Antibody variants against the Peptidase C51 domain of PcsB

A tryptophan on a helix is the landmark of this site on the Peptidase C51 domain of PcsB, a peptidoglycan hydrolase from Streptococcus pneumoniae. Most of the remaining site consists of loops, and the binder is an antibody Fv. All structures here are modelled, so every binding effect is a prediction, not a measurement.

Target: SAAAPVRAKVRPTYSTNASSYPIGECTWGVKTLAPWAGDYWGNGAQWATSAAAAGFRTGSTPQVGAIACWNDGGYGHVAVVTAVESTTRIQVSESNYAGNRTIGNHRGWFNPTTTSEGFVTYIY

Starting design: VH: QVQLVQSGAEVKKPGSSVKVSCKASGYTSGQPADSWVRQAPGQGLEYLGYIIAEFDHTNYNDKFKGRVTITADKSTSTAYMELSSLRSEDTAVYYCARFEILAGWKESTVWGQGTMVTVSS VL: DVVMTQSPLSLPVTLGQPASISCRSSQSLESGYNPPYLYWFQQRPGQSPRRLIYKVSNRDSGVPDRFSGSGSGTDFTLKISRVEAEDVGVYYCMQTFTSSPTFGQGTKLEIK

Here is the predicted structure of the unmutated complex.
Amino acid sequence: SAAAPVRAKVRPTYSTNASSYPIGECTWGVKTLAPWAGDYWGNGAQWATSAAAAGFRTGSTPQVGAIACWNDGGYGHVAVVTAVESTTRIQVSESNYAGNRTIGNHRGWFNPTTTSEGFVTYIY
Amino acid sequence: QVQLVQSGAEVKKPGSSVKVSCKASGYTSGQPADSWVRQAPGQGLEYLGYIIAEFDHTNYNDKFKGRVTITADKSTSTAYMELSSLRSEDTAVYYCARFEILAGWKESTVWGQGTMVTVSS
Amino acid sequence: DVVMTQSPLSLPVTLGQPASISCRSSQSLESGYNPPYLYWFQQRPGQSPRRLIYKVSNRDSGVPDRFSGSGSGTDFTLKISRVEAEDVGVYYCMQTFTSSPTFGQGTKLEIK
């Protein structure tokens, strides 16, 4: 696609059935919280790339309701942003954080750019 | 330990609906997913769907194409499965089963005792 | 949907002899972070199913060590090293790799 202003992209409609995310994994947790996420976006590290290919906007600025995607060079991690003070201070809801498979706010406020989970990108 | 107790057996006519309840009791923690599975006489297990009541999140087997509805009442710790437009092929034992999301599934997957639903004219 | 295929569907076994049940999935169950999301259930005559094995090879509490699970990718196996009379029933594999769990057809174990 050209670098010019893109044609308006309609957010794809997805079903929670047939999603590829194992129950209790971070991707499953985000799909539960944000049903608009695609059913086959791969591991957490791949989600930003997959979402962009599907026509979603991505970027480096957190927003409430956006999906935070960390790429650690491996499987990565994803979470739903629930609060934002700045690019370095957010809260999220997530599953499979540090082995805790429940969906919830496990970290309180934290800096998403300095975690061991790697480089963070957001899906809007 | 969690126990799941289901409502009693039902005899239904073709074209009607059935609603089976599944009440959880005992100590629970985490965010349970209450699933429904059926077993026709002499046949294997067939997944119908699940609900995570905390998030009002449901998932259904597409095979049933809107005939199944799964709901939950958090105040009574009870999940429900309703199957409409019943056919003779829907004659089966209907089980509820609870996944505990905590502890990497080390907590058991608990099954209810089953509810026989017979569809006959 | 992920199709789970069991073999054999009927398994007559002499008391004290080993038994082996195969389960094959239509797609890989590897998640990368965790062991494959593959489970084994036992249903004794007249009873509800009960979990034997979770995540391929982990025995549930109270499950005798004669039960073992193994496998990876698309191919998984449940073994019983020495079949006892109480082992009669139907055995099912199940995947939760997707959010729509599916079961194998079942393997009926009988004492011959």
């Amino acid at each position: 696609s050209a670098a010019a202003p893109v044609r308006a992209k309609v957010r794809p409609t997805y079903s929670t059935n047939a999603s590829s995310y194992p129950i209790g994994e971070c991707t499953w947790g985000v799909k539960t919280l944000a049903p608009w996420a695609g059913d086959y976006w791969g591991n957490g590290a791949q989600w930003a790339t997959s979402a962009a290919a599907a026509g979603f906007r991505t970027g480096s600025t957190p927003q409430v309701g956006a999906i935070a995607c960390w790429n650690d060079g491996g499987y990565g991690h994803v979470a739903v942003v629930t609060a934002v003070e700045s690019t370095t201070r957010i809260q999220v809801s997530e599953s499979n954080y540090a082995g805790n498979r429940t969906i919830g706010n496990h970290r309180g406020w934290f800096n998403p750019t300095t975690t061991s989970e790697g480089f963070v990108t957001y899906i809007y | 330990q969690v126990q799941l107790v289901q409502s009693g057996a039902e005899v239904k006519k073709p074209g009607s609906s059935v609603k089976v309840s599944c009440k959880a009791s005992g100590y629970t923690s985490g965010q349970p997913a209450d699933s429904w599975v059926r077993q026709a006489p002499g046949q294997g297990l067939e997944y119908l769907g699940y609900i995570i009541a905390e998030f009002d999140h449901t998932n259904y087997n597409d095979k049933f194409k809107g005939r199944v509805t799964i709901t939950a009442d958090k105040s009574t710790s009870t999940a429900y499965m309703e199957l409409s437009s019943l056919r003779s092929e829907d004659t089966a034992v209907y089980y509820c089963a609870r996944f505990e999301i905590l502890a990497g599934w080390k907590e058991s997957t608990v099954w209810g005792q089953g509810t026989m639903v017979t569809v006959s004219s | 949907d992920v199709v789970m295929t069991q073999s054999p569907l009927s398994l007559p076994v002499t008391l004290g002899q080993p038994a082996s049940i195969s389960c094959r999935s239509s797609q890989s169950l590897e998640s990368g972070y965790n062991p494959p999301y593959l489970y084994w259930f036992q249903q004794r005559p007249g009873q509800s199913p009960r979990r034997l094995i979770y995540k391929v090879s982990n025995r549930d509490s109270g499950v005798p060590d004669r039960f073992s699970g193994s496998g990876s990718g698309t191919d998984f196996t449940l073994k019983i090293s020495r079949v006892e009379a109480e082992d009669v029933g139907v055995y099912y594999c199940m995947q939760t790799f997707t959010s729509s769990p599916t079961f194998g057809q079942g393997t009926k174990l009988e004492i011959k």

HC and LC mark the binder's heavy and light chains, each numbered sequentially; residues without either label belong to the target. Each mutant is made from the reference, the best design so far, and compared with it.

1. HC Gln31Leu + HC Phe55Tyr. The CDR-H1 glutamine rests against Thr102 and Ile103 and hydrogen-bonds to the Ile103 backbone; the CDR-H2 phenylalanine covers Thr32, Leu33 and Ile103. The mutant is predicted to underperform the reference by a wide margin. It has no reliable placement on the target. Leucine cannot make the side-chain hydrogen bond, and tyrosine brings a hydroxyl to a largely nonpolar patch, so either could be responsible.

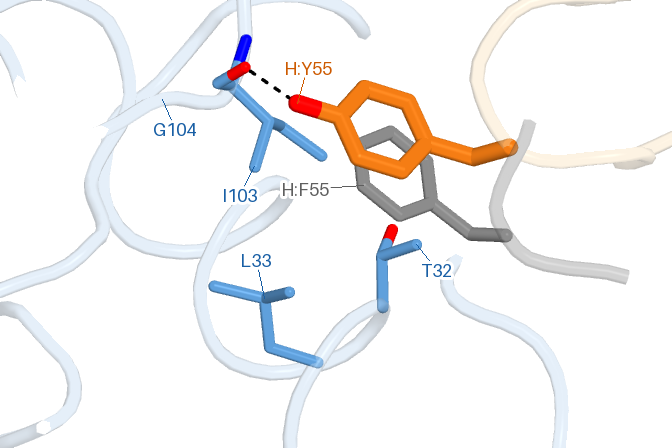
HC Phe55Tyr, with the old side chain in gray, the new one in orange, and target Thr32, Leu33, Ile103 and Gly104 in blue. Throughout, dashed lines are the polar contacts of just the one model drawn; only those that persist from model to model count as bonds in the text.

2. HC Trp105Gly + LC Ser31Thr. The CDR-H3 tryptophan has no consistent target contact, and the CDR-L1 serine grazes Pro22, Glu25, Asn43 and Tyr75. Together the substitutions sharply reduce predicted affinity. The complex is too uncertain to assign contacts. Losing a large ring could unsettle CDR-H3, but this pair does not separate the two effects.

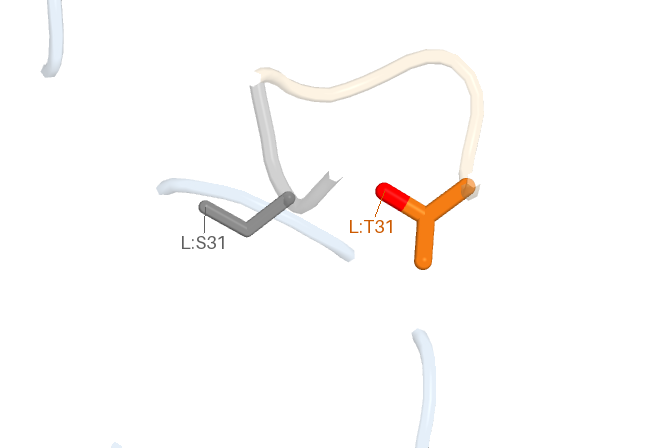
LC Ser31Thr, with the old binder overlaid on the new pose and no target residue near enough to draw.

3. HC Ile101Phe. This CDR-H3 isoleucine lies against Trp28 and Arg101. The variant's modelled binding far outperforms the reference, and it becomes the new reference. Phenylalanine keeps both contacts and also reaches Ile23 and Gly24. Arg101 gains hydrogen bonds from the backbones of HC Trp105 and HC Lys106, plus contact with HC Glu107. The larger ring probably fills spare room and helps seat the loop.

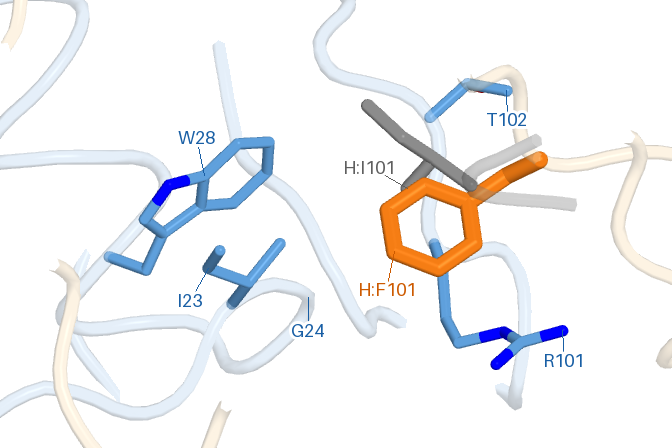
HC Ile101Phe with target Ile23, Gly24, Trp28, Arg101 and Thr102.

4. HC Phe101Thr + LC Ser100Met. The phenylalanine spans Ile23, Gly24, Trp28 and Arg101, while the CDR-L3 serine only brushes Asn17. In the computed evaluation, the pair hurts binding badly. No dependable binding mode emerges. Small, polar threonine plausibly leaves the ring's space unfilled, though methionine may contribute.

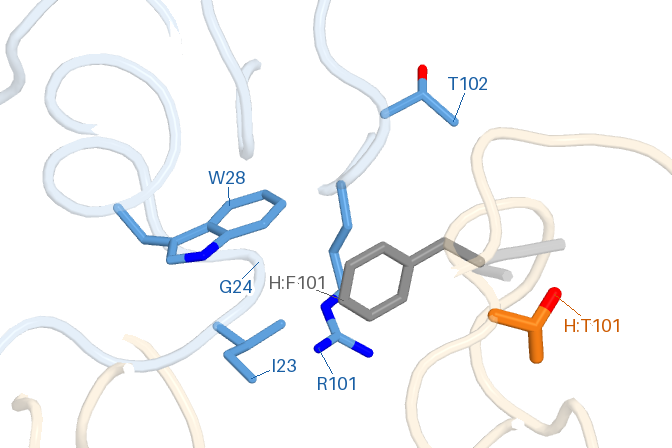
HC Phe101Thr with target Ile23, Gly24, Trp28, Arg101 and Thr102.

5. HC Phe55Trp. The existing ring sits on Thr32, Leu33 and Ile103. In summary, the prediction is a large setback. The binder's position becomes uncertain, perhaps because the bulkier indole does not fit a patch that accommodates phenylalanine.

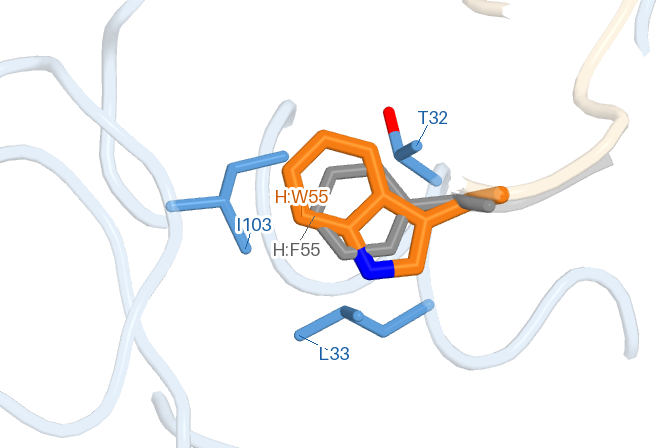
HC Phe55Trp with target Thr32, Leu33 and Ile103.

6. HC Lys106Gly + LC Gly32Ser. The CDR-H3 lysine hydrogen-bonds to Arg101 through its backbone, and the CDR-L1 glycine just reaches Tyr75. The call is that predicted binding is up, and both changes carry forward. The new glycine keeps the backbone bond, while serine sits more fully against Tyr75. Removing a positive charge near Arg101 could help, as could the added packing.

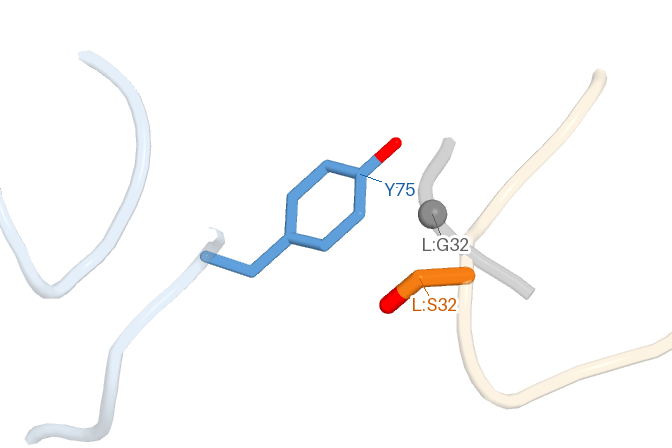
LC Gly32Ser with target Tyr75.

7. LC Ser32Gly. This reverts the serine that lies against Tyr75. The binder is predicted to roughly match the reference, which keeps its serine. Contact with Tyr75 becomes marginal at little cost, suggesting that HC Lys106Gly supplies most of the gain in mutant 6.

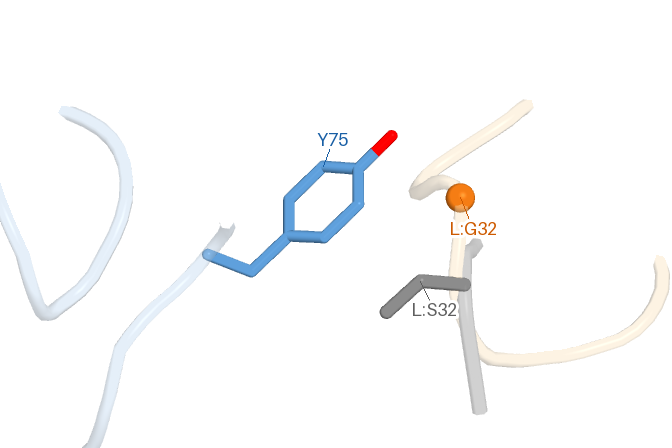
LC Ser32Gly with target Tyr75.

8. LC Tyr37Asn + LC Pro101Val. The CDR-L1 tyrosine contacts Pro22 and Glu25, hydrogen-bonding to the latter; the CDR-L3 proline leans on Ile23. The substitutions are about neutral for computed affinity and are not kept. Asparagine bonds to the Ile23 backbone, while valine only skims that residue. LC Ser32 takes over a Glu25 hydrogen bond from LC Ser31 but loses its Tyr75 packing. New polar contacts may offset the losses.

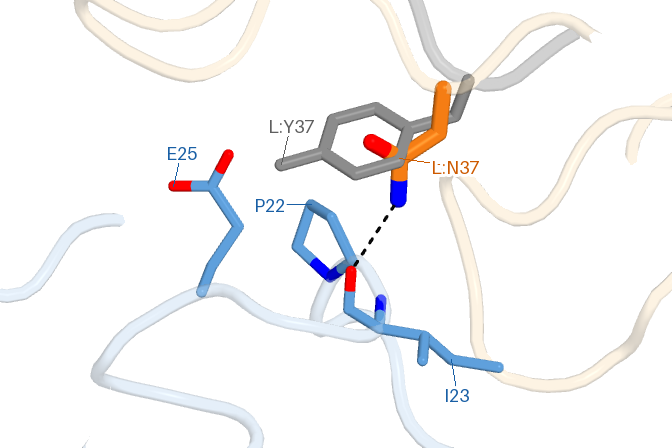
LC Tyr37Asn with target Pro22, Ile23 and Glu25.

9. HC Gln31Asn. The glutamine touches Ile103 and hydrogen-bonds to its backbone. The variant's predicted binding falls far below the reference, with no trustworthy docking arrangement. Asparagine keeps the amide but is one carbon shorter, so reach probably matters. A need for a well-placed amide also fits the leucine in mutant 1.

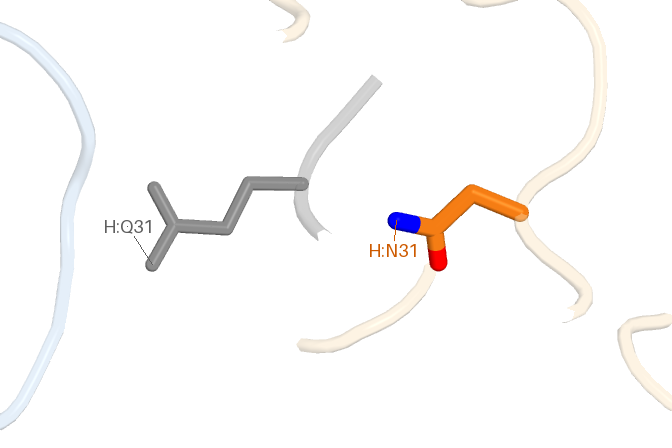
HC Gln31Asn, with the old binder superimposed on the new pose and no target residue within drawing distance.

10. HC Thr58Asn. In the current reference, this CDR-H2 threonine makes no persistent target contact. On evaluation, the change hurts modelled binding severely. Asparagine lightly touches Thr16 and Asn17, and its neighbors gain contacts with Asn17. Farther away, HC Trp105 loses packing with Arg101, and LC Ser31 and LC Tyr37 each lose an interaction with Glu25. The binder may shift, but the local contacts do not explain so large a drop.

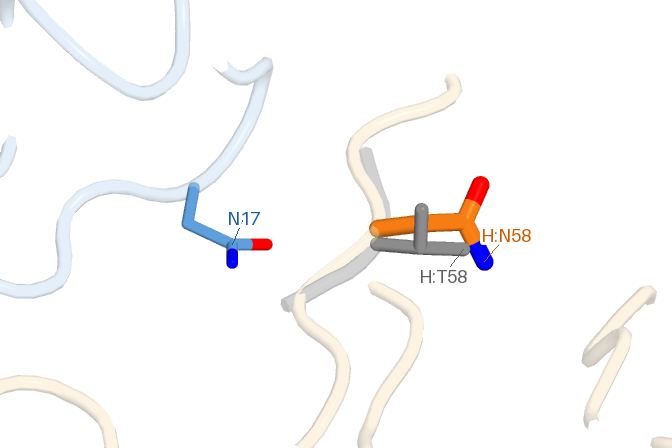
HC Thr58Asn with target Asn17.

11. HC Ala33Ile. The CDR-H1 alanine has no stable partner on the target. The predicted result is a slight improvement, and the change joins the reference. Isoleucine reaches Trp28, probably adding nonpolar cover to a ring already contacted by HC Ile52 and HC Phe101.

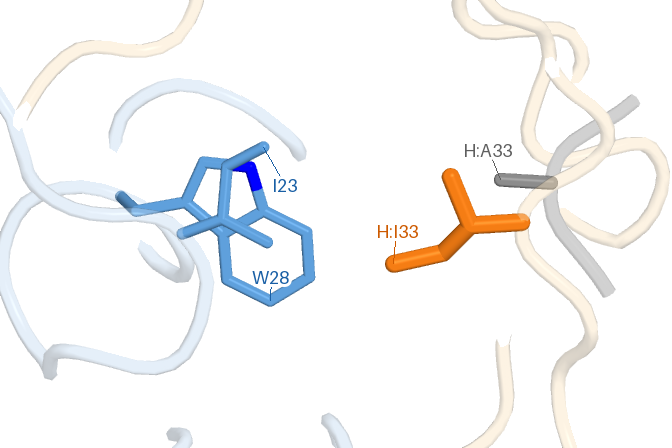
HC Ala33Ile with target Ile23 and Trp28.

12. HC His57Tyr. This CDR-H2 histidine rests on Thr32. The call here is that expected binding is slightly down. Tyrosine keeps that contact and adds a hydrogen bond to Asn17, but LC Asn34 loses its bond to Glu25, and LC Thr96 and LC Pro101 lose packing with Ile23. Accommodating the larger ring may cost more elsewhere than it gains locally.

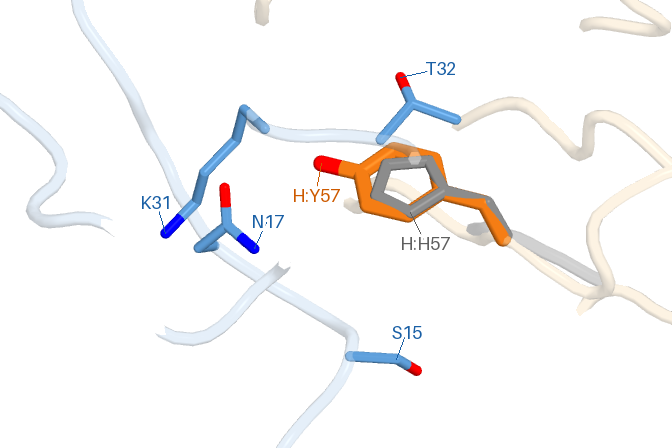
HC His57Tyr with target Ser15, Asn17, Lys31 and Thr32.

13. HC Asn59Leu + LC Tyr33Phe. The CDR-H2 asparagine skims Thr16, Asn17 and Ala18; the CDR-L1 tyrosine lies against Tyr75. This binder is predicted to underperform the reference. Leucine only grazes Ala18, phenylalanine retains Tyr75, and the bond from LC Asn34 to Glu25 disappears. Both changes remove polar groups near polar target loops, and either might account for the loss.

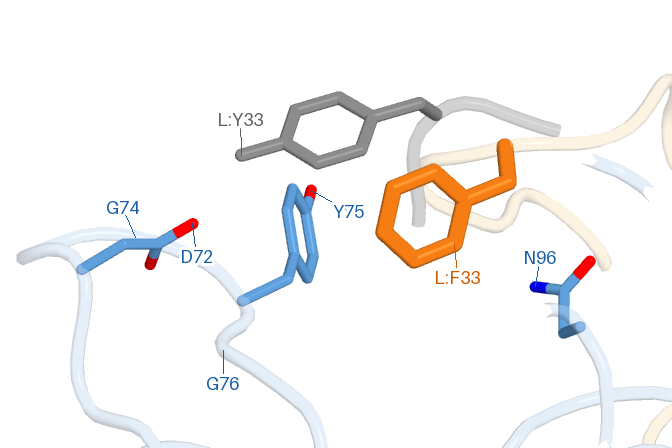
LC Tyr33Phe with target Asp72, Gly74, Tyr75, Gly76 and Asn96.

14. LC Ser31Thr. The serine makes glancing contact with Pro22, Glu25 and Tyr75. The variant's computed binding parallels the reference, which stays unchanged. Threonine makes the same light contacts. Although the background differs, this tolerance points to HC Trp105Gly as the likelier cause of the drop in mutant 2.

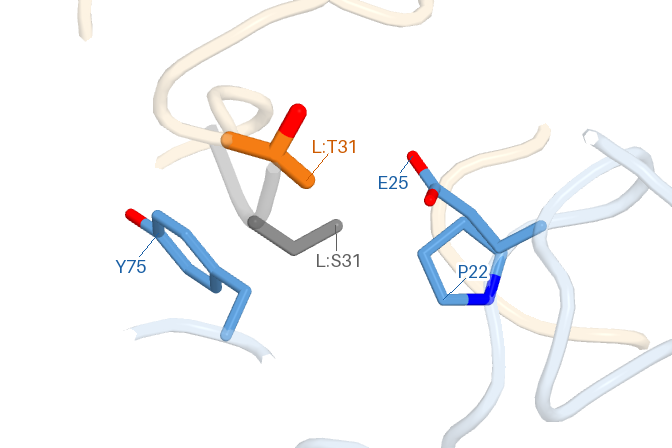
LC Ser31Thr with target Pro22, Glu25 and Tyr75.

15. LC Ser31Phe. The same serine, at the fringe of Pro22, Glu25 and Tyr75, gives way to a ring. The substitution is essentially neutral for predicted affinity and is not retained. Phenylalanine settles against Pro22, Glu25 and Asn43. Covering polar groups with a nonpolar ring may cancel the benefit of closer packing.

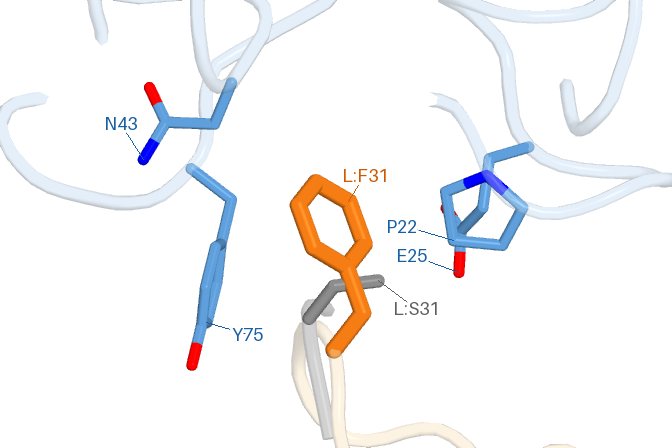
LC Ser31Phe with target Pro22, Glu25, Asn43 and Tyr75.

16. LC Thr96Phe. This CDR-L3 threonine touches Ile23, and their backbones share a hydrogen bond. Evaluated in the model, the change hurts binding. Phenylalanine still contacts Ile23, but the backbone bond is gone. HC Phe101 also loses Trp28, and HC Trp105 loses its hold on Arg101, suggesting that the added bulk displaces CDR-H3.

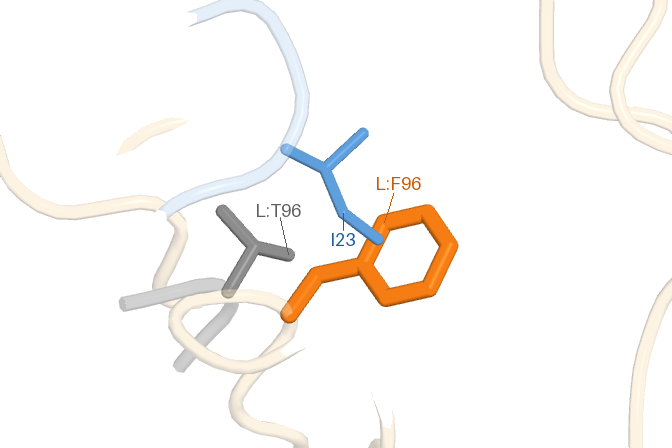
LC Thr96Phe with target Ile23.

17. LC Asn34Lys. The CDR-L1 asparagine hydrogen-bonds to Glu25. The prediction amounts to a neutral change, and the reference stands. Lysine lies against Glu25 without forming a salt bridge, while HC Asn59 and HC Tyr60 gain contacts with Asn17. The original bond seems replaceable.

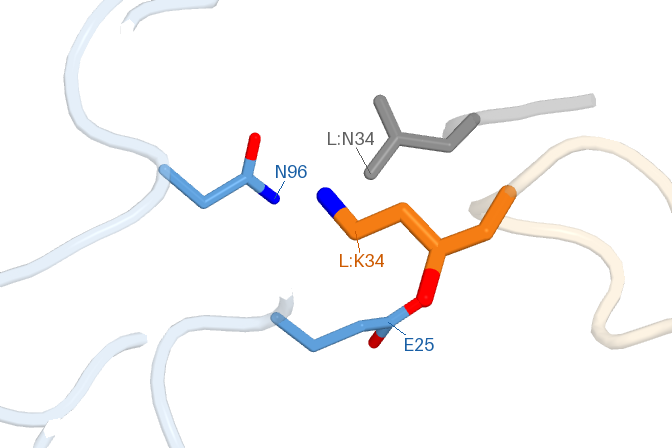
LC Asn34Lys with target Glu25 and Asn96.

18. LC Ser32Phe. The serine hydrogen-bonds to Glu25 and contacts Tyr75. The call is that predicted binding is flat, so serine stays. Phenylalanine gives up the Glu25 bond but lies against Tyr75 and bonds to it through its own backbone. With glycine also tolerated, side-chain size appears to matter little here.

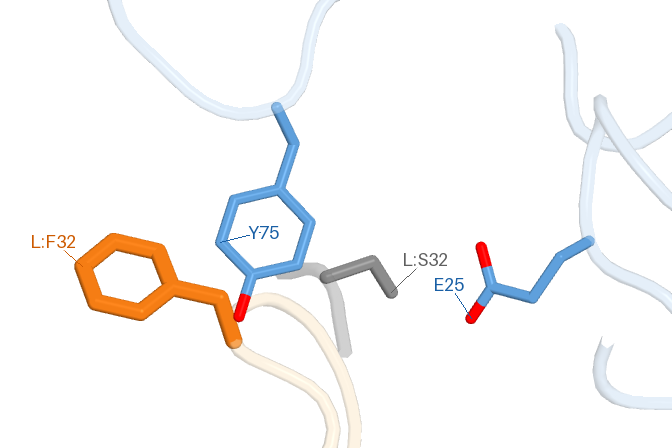
LC Ser32Phe with target Glu25 and Tyr75.

The best design of the series is mutant 11, carrying HC Ala33Ile + HC Ile101Phe + HC Lys106Gly + LC Gly32Ser. It is predicted to bind far better than the start, and its interface is modelled with confidence.

Final design: VH: QVQLVQSGAEVKKPGSSVKVSCKASGYTSGQPIDSWVRQAPGQGLEYLGYIIAEFDHTNYNDKFKGRVTITADKSTSTAYMELSSLRSEDTAVYYCARFEFLAGWGESTVWGQGTMVTVSS VL: DVVMTQSPLSLPVTLGQPASISCRSSQSLESSYNPPYLYWFQQRPGQSPRRLIYKVSNRDSGVPDRFSGSGSGTDFTLKISRVEAEDVGVYYCMQTFTSSPTFGQGTKLEIK

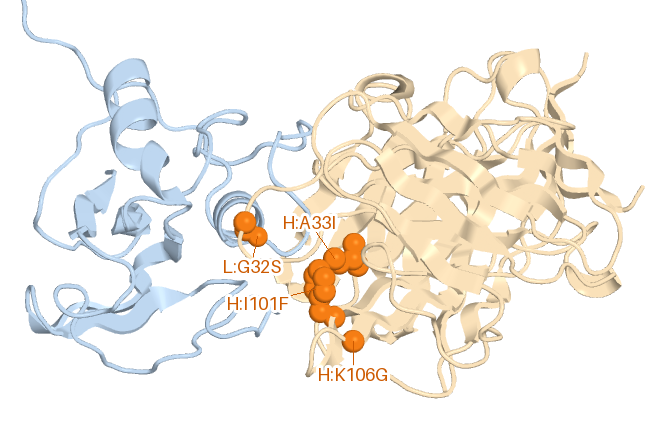
The whole final complex, with the target in pale blue, the binder in pale orange and side chains that differ from the start as orange spheres.

Against this target, the predictions favor nonpolar cover for Trp28: phenylalanine at HC 101 above all, with a little help from isoleucine at HC 33. HC Ile52 and a hydrogen bond from HC Tyr50 complete that patch. At Arg101 they favor CDR-H3 backbone hydrogen bonds, with HC Trp105 retained, glycine in place of lysine at HC 106, and a salt bridge from HC Glu107. Around Ile103 they favor the long amide of HC Gln31 and the plain ring of HC Phe55.

The light chain covers Ser19 through Glu25, along with Tyr75. The models prefer compact threonine to phenylalanine at LC 96, while LC 31, 32 and 34 accept other side chains without a clear gain. The predictions argue against shortening HC Gln31, shrinking HC Phe101, enlarging HC Phe55 or putting asparagine at HC 58, and more mildly against tyrosine at HC 57. An added contact is not expected to help if it loosens the rest of the interface.